# Nanobody design against ferrous iron transport protein A

Target, ferrous iron transport protein A from Chloroflexota: MPHETRRSRLSRESAPQNENPSEQLLPLSELESGQQATFVELRGGWGMKGRITSLGFTPGVSILMIQNYGWGPLIVEVRGTRVALGRHEANRILVQRSPS

Starting nanobody, numbered sequentially along the chain: QVQLVESGGGLVQAGDSLRLSCAASGRTSSVDTYAWFRQAPGKEREFVAAILLAVDLPYYADSVRGRFTISKDNAKNTVNLRMNSLKSEDTAIYYCAAVTLVRVPGTTKLKPKDYWGQGTQVTVSS

Predicted structure:
């Protein structure tokens, strides 16, 4: 059944295109206070797309995490405006972390 | 340091109102958020309401929105939770919390530091 493979080596060897792990997508809820990221997409349901778009989350927009405590609501800055988000919403917003 | 002392808990009947207060003292100017949490017997502590000082707005858990109101009295330096239309499922120990954000040296990251009160019991009988 399990045929333990060289997962670490295969992962590294099979990516000659040099994908940068620091540029991988993550949920907005995992962005730490003080960090910046770029909005990529809303994962999942159409039910909150209108709200998320109206708050300024459009592809390529810069997001600054103002407050993320690991619990309760988050505060981000988007297009110069600070907005509060529920953690459920932030879990479904995919971003790409800025390198610096 | 921030010190928090809750008061105002008690036994009430379903449908009643109750007002909790949280007196804050110490280095309160560094606080970024005041919040109320609650913990019912056998359950995990859950978020109830917060005042998000960076945006000067309240935020509520879905289970209490429309029934509870959080406010801050700057003159008394207290954070209040007015609880209307209480239900038996609101029975819990209610905790006041304050969160400060502390920069991690050599980075742009901010880590939260939490301060908690001792809690005040609210019991809602049917």

All structures and effects on binding here come from computed models of the complex and their interface scores, not from measurements.

## Trial 1: L52F + A54G + L110F

Binder L52, in CDR2, rests on target P73 and I75, while A54 grazes target I66, Q67, I75 and R82. In CDR3, L110 contacts target S33 and G34 and makes a backbone-to-backbone hydrogen bond with S33. What do two phenylalanines and a glycine do here?

Result: Predicted affinity is lower than for the starting design, which remains the baseline. The variant cannot be placed reliably on the target, so its contacts are unknown, and no single substitution can be blamed.

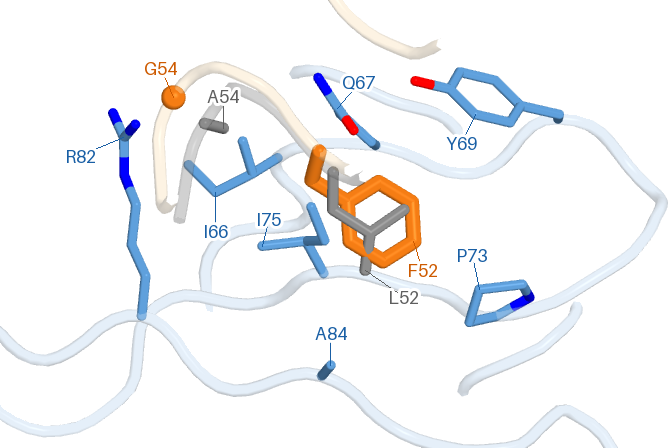
L52F and A54G, laid onto the earlier pose, with old side chains gray, new ones orange and target residues, including P73, I75 and R82, blue. Each close-up shows one of several predicted models, with close polar atoms joined by dashes; a bond that most other predictions lack is treated as absent in the text.

## Trial 2: T33P + V99A + L110K

Binder T33, in CDR1, hydrogen-bonds to target Q67 and Y69. V99, in CDR3, lies against target Y69 and W71, and L110 meets target S33 and G34. How does the design respond to proline, alanine and lysine at these sites?

Result: The combination is expected to reduce affinity and is dropped. No dependable binding geometry emerges. Proline lacks threonine's hydroxyl and alanine offers less nonpolar surface than valine, so either could weaken the hold on target Y69, but the effects cannot be separated.

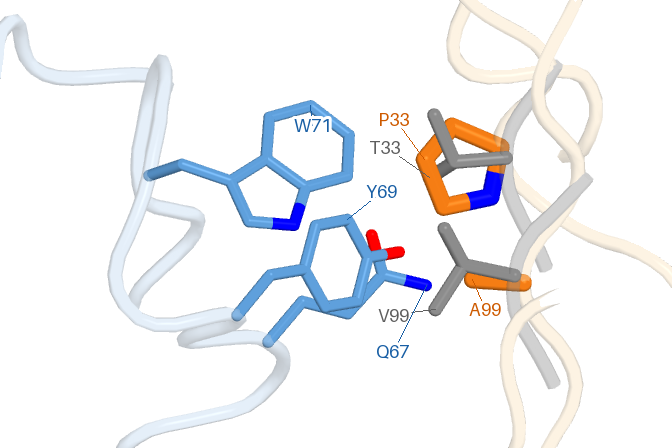
T33P and V99A, laid onto the earlier pose, with target Q67, Y69 and W71.

## Trial 3: A54E + V99L + K111R

Binder A54 sits lightly near target I75 and R82, V99 touches target Y69 and W71, and K111 has no consistent partner. What follows from lengthening all three side chains?

Result: This variant is inferior by the score, and the baseline stands. Its placement is too uncertain to show whether the glutamate reaches target R82 or the leucine fits, leaving the cause open.

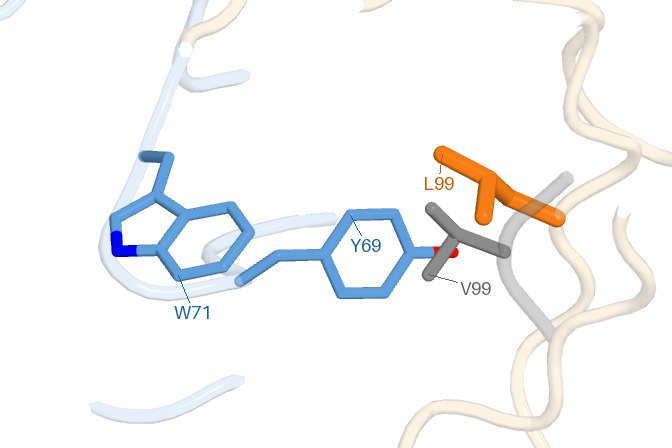
V99L beside target Y69 and W71.

## Trial 4: D114Y

Binder D114, in CDR3, only brushes target W71. What happens when this small acid becomes a tyrosine?

Result: Predicted affinity is much higher, and D114Y enters the baseline. Y114 hydrogen-bonds to target W71. Binder Y59 gains contact with target G72, while binder A35 and V99 lose theirs with W71. Tyrosine's reach and uncharged ring probably suit the tryptophan better than a short carboxylate does.

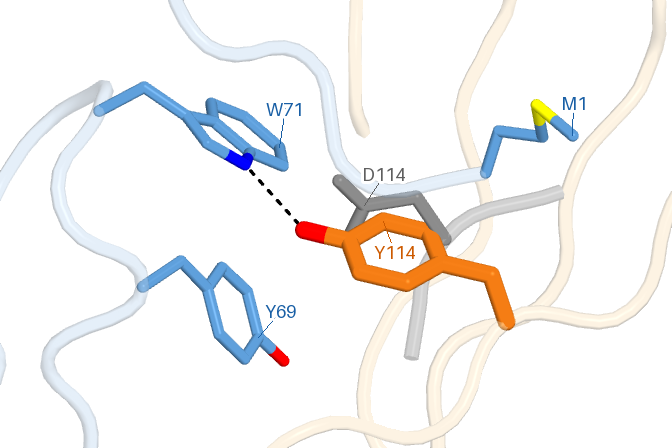
D114Y with target M1, Y69 and W71.

## Trial 5: Y59R

Binder Y59, in CDR2, covers G72 and P73 in a target loop. How does arginine compare?

Result: Y59R is expected to reduce affinity sharply, so tyrosine stays. The modelling finds no convincing arrangement of the complex. Glycine and proline offer a good resting place for an aromatic ring but no complementary charge, which may explain the loss.

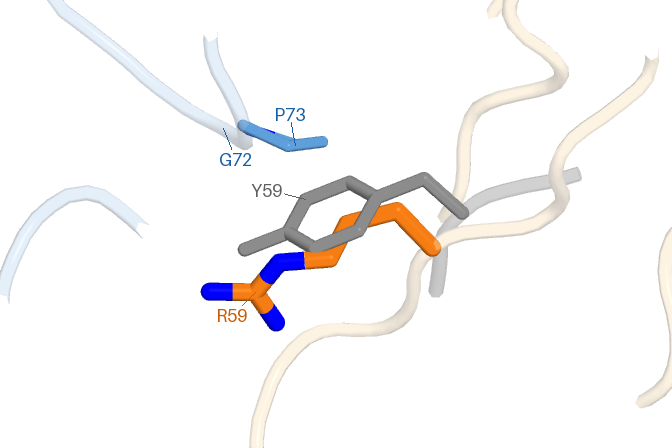
Y59R near target G72 and P73.

## Trial 6: L52F

Binder L52 touches target P73 and I75. What does phenylalanine do here on its own?

Result: The variant is superior by the score and becomes the baseline. F52 keeps both contacts and adds target Q67, Y69 and W71, although binder F37 loses touch with W71. The broader ring seems to span a largely nonpolar patch that leucine only partly covers. L52F also appears in trial 1, on a different baseline, which shows how little a combined result says about each member.

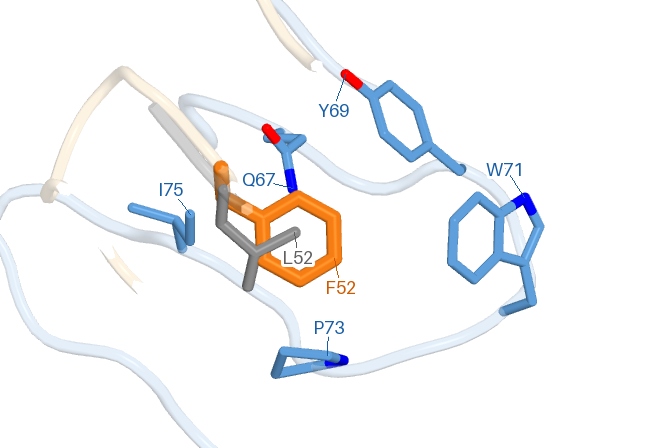
L52F among target Q67, Y69, W71, P73 and I75.

## Trial 7: L57I + Y59P + T108A

In CDR2, binder L57 skims target P73 and A84, and Y59 now lies across target W71, G72 and P73. Binder T108, in CDR3, touches target S100. How do isoleucine, proline and alanine fare?

Result: Predicted affinity is much lower, and the baseline is unchanged. I57 has no lasting contact, P59 retains only target P73, and A108 grazes target S33, G34, Q35 and S100. Binder F37 regains target W71, but V55 loses target R82. Removing the ring at 59 is a plausible cause, though it is not isolated here.

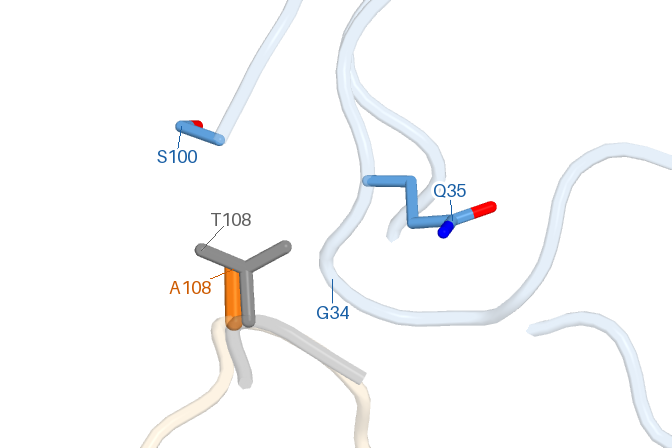
T108A with target G34, Q35 and S100.

## Trial 8: Y59E

Binder Y59 spans target W71, G72 and P73. What is the effect of an acidic side chain there?

Result: Glutamate is inferior by the score and is not kept. E59 touches only target P73, and binder F52 loses target I75. With both charges faring poorly, this loop appears to prefer a broad, neutral surface.

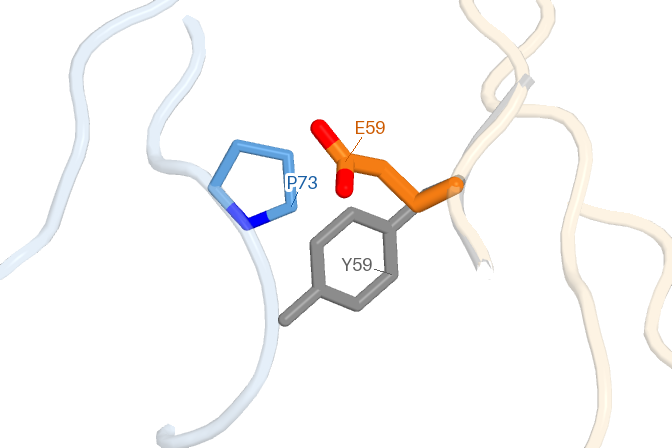
Y59E beside target P73, with the old binder laid onto the new pose.

## Trial 9: T33V + L110D + Y114A

Binder T33 hydrogen-bonds to target Q67 and Y69, L110 to the backbone of target S33, and Y114 to target W71. What comes of putting valine, aspartate and alanine in their places?

Result: Together they are expected to reduce affinity greatly, and none is kept. The complex cannot be modelled with confidence. Valine and alanine both lack the hydroxyl of the residue they replace, so lost hydrogen bonds are a reasonable guess, but the aspartate may also contribute.

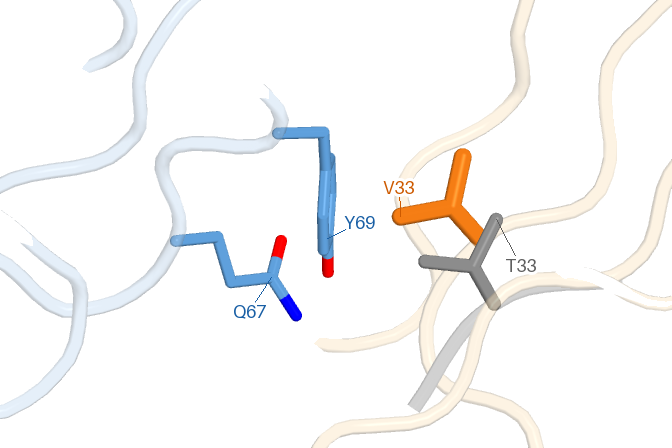
T33V near target Q67 and Y69.

## Trial 10: L101I

Binder L101, in CDR3, leans on target Y69. Does it matter which isomer sits here, leucine or isoleucine?

Result: Predicted affinity is far lower with isoleucine, so L101 remains. I101 still touches target Y69, but the binder shifts: its F52 loses target Q67, and its K109 loses the salt bridge and other contact with target E32. Branching next to the backbone may fit poorly here, displacing distant contacts.

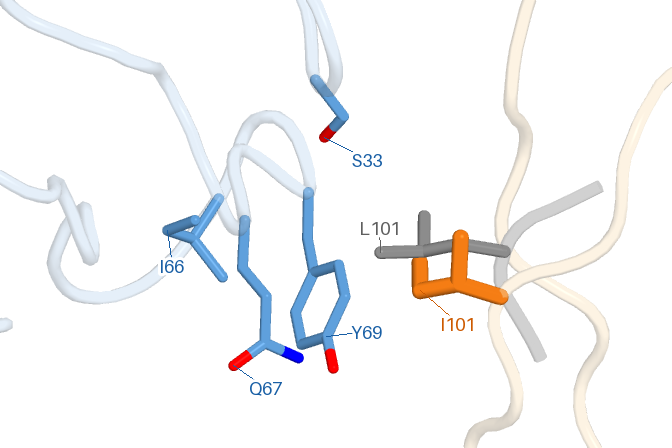
L101I with target S33, I66, Q67 and Y69.

## Trial 11: F52D

Binder F52 reaches target Q67, Y69, W71, P73 and I75. How does aspartate behave in that setting?

Result: F52D is markedly inferior by the score and is discarded. D52 touches only target I75. Binder A35, F37 and A50 pick up contact with target W71, without making up the loss. A short, charged side chain probably leaves this patch uncovered and is costly to shield from water.

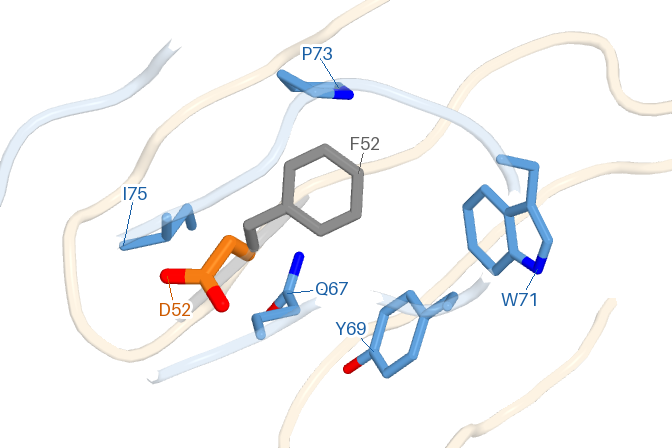
F52D among target Q67, Y69, W71, P73 and I75.

## Trial 12: T33D + F52L + T100V

Binder T33 hydrogen-bonds to target Q67 and Y69, and F52 covers the patch from target Q67 to I75. Binder T100 makes no regular contact. What do aspartate, leucine and valine bring?

Result: The predicted affinity is much lower, so the baseline holds. D33 preserves the hydrogen bonds, V100 remains out of contact, and binder A50 gains target W71. L52, however, reaches only target P73. That shrunken contact agrees with trial 6 and may explain part of the drop, although the other substitutions cannot be cleared.

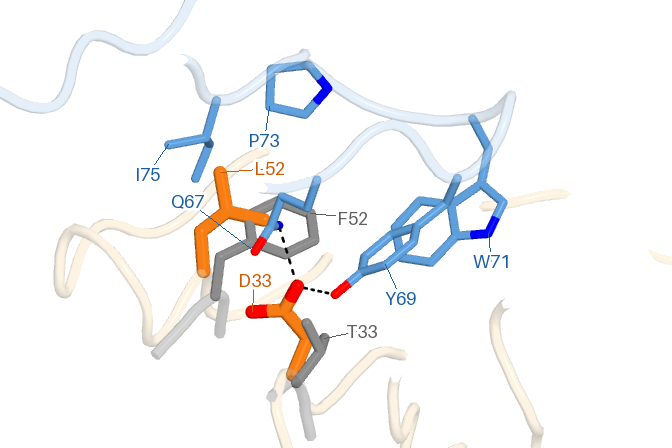
F52L and T33D with target Q67, Y69, W71, P73 and I75.

## Trial 13: V99I + T108S + K109R

In CDR3, binder V99 touches target Y69 and T108 touches target S100. K109 lies against target E32 and Q35, forming a salt bridge with E32. What do three conservative substitutions add up to?

Result: They are expected to enhance affinity, and all three join the baseline. I99 stays on target Y69, R109 keeps lysine's partners and salt bridge, and S108 lightly brushes target S33, G34 and Q35. These similar contacts do not explain the gain, and no one substitution can take the credit.

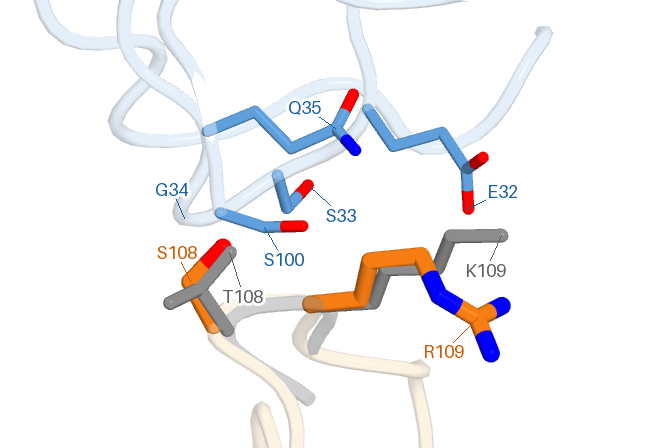
K109R and T108S with target E32, S33, G34, Q35 and S100.

## Trial 14: P112L

Binder P112, in CDR3, sits against target Y69. What changes with leucine?

Result: Predicted affinity is lower, and proline is retained. L112 still meets target Y69, but binder T33 loses its hydrogen bond to target Q67, and R109 loses its close packing with target E32 and Q35, though not the salt bridge. Proline's rigidity may help hold CDR3 in shape.

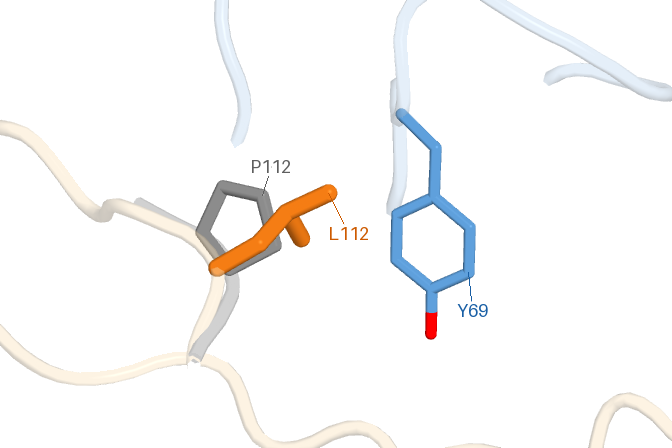
P112L beside target Y69.

## Trial 15: D32K + A54L + L101T

Binder D32, in CDR1, grazes target Q67 and Y69. A54 now rests on target I75, and L101 on target S33, Q67 and Y69. How do a charge reversal, a larger hydrophobe and a smaller polar residue combine?

Result: The set is inferior by the score and is not adopted. K32 stays peripheral, L54 only skims target I66, Q67, I75 and R82, and T101 has no stable contact. Binder L57 gains target P73 while V55 loses target R82. Threonine, like isoleucine in trial 10, branches beside the backbone, making position 101 a suspect, though an unproven one.

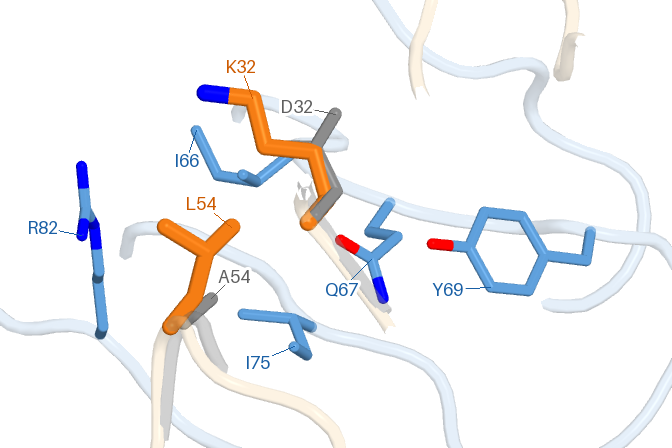
A54L and D32K with target I66, Q67, Y69, I75 and R82, the old binder laid onto the new pose.

## Trial 16: L110I

Binder L110 lies over target S33 and G34, with its backbone hydrogen-bonded to that of S33. How does isoleucine perform here?

Result: L110I is expected to reduce affinity, leaving the baseline as it is. I110 touches only target S33 and loses the backbone bond, while neighboring R109 loses its packing against target E32 and Q35. A branch so near the main chain may hinder the close approach that this bond needs.

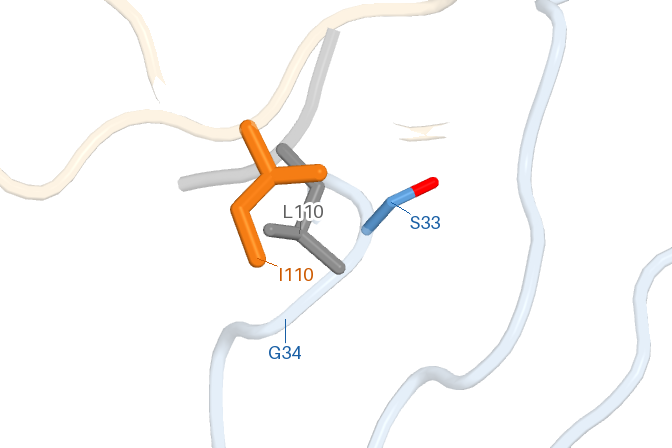
L110I with target S33 and G34.

## Trial 17: L110S

Binder L110 again starts with its backbone bond to target S33 and contacts with S33 and G34. What if the side chain is small and polar?

Result: Predicted affinity is about the same, and the baseline keeps leucine. S110 gives up target G34 but preserves both the contact and the backbone bond with S33. Taken with trial 16, this suggests that backbone pairing matters more here than hydrophobic bulk.

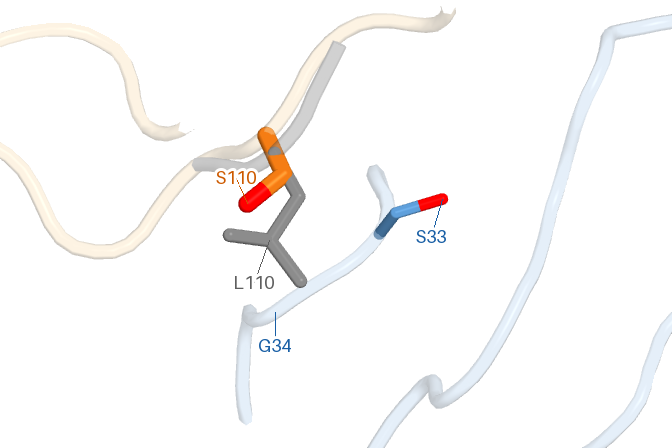
L110S with target S33 and G34.

## Trial 18: Y59W

Binder Y59 rests on target G72 and P73. How does the larger ring system of tryptophan compare?

Result: The two are roughly level by the score, so Y59 stays. W59 covers the same target residues. An aromatic face seems to be what this loop needs, with no evident benefit from extra size.

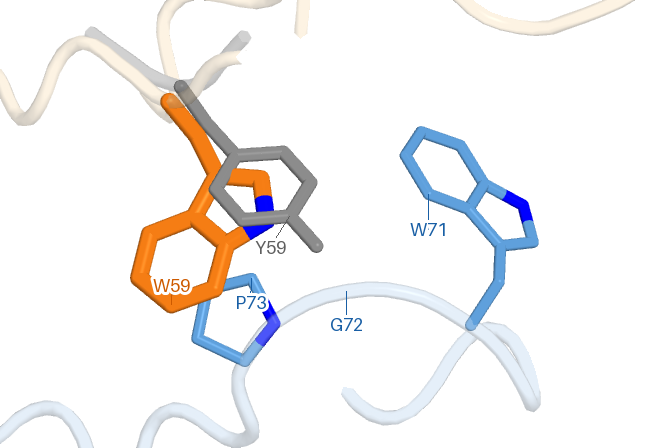
Y59W with target W71, G72 and P73.

## The final design

The best design overall is the baseline from trial 13, carrying L52F + V99I + T108S + K109R + D114Y. Its interface is modelled with confidence, and its predicted affinity is much higher than that of the starting nanobody.

Final sequence: QVQLVESGGGLVQAGDSLRLSCAASGRTSSVDTYAWFRQAPGKEREFVAAIFLAVDLPYYADSVRGRFTISKDNAKNTVNLRMNSLKSEDTAIYYCAAITLVRVPGTSRLKPKYYWGQGTQVTVSS

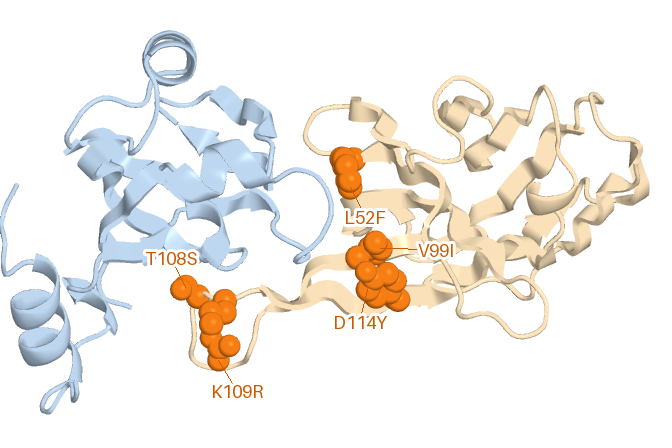
The whole final complex, with the target pale blue, the binder pale orange and side chains that differ from the start as orange spheres.

## What this target wants from a binder

The predictions favor aromatic residues around target Y69, W71, G72, P73 and I75. Phenylalanine at binder 52 spans much of this patch, tyrosine or tryptophan at 59 covers G72 and P73, and tyrosine at 114 hydrogen-bonds to W71. Binder F47 adds contact with target W71, A54 and V55 with I75, and V55 also with R82.

Target Y69 is cradled by binder I99, L101 and P112, while T33 hydrogen-bonds to it and to target Q67. Single substitutions support leucine at 101 and proline at 112; positions 33 and 99 are tested only in combinations.

At target E32 to Q35, the favored designs have a positive residue at binder 109 to pair with E32, and leucine or serine at 110, preserving the backbone bond to S33.

The predictions argue against charge at binder 59, aspartate at 52 or 114, isoleucine at 101 or 110, and leucine at 112. Even a swap between isomers can keep a local contact while disturbing others across the interface.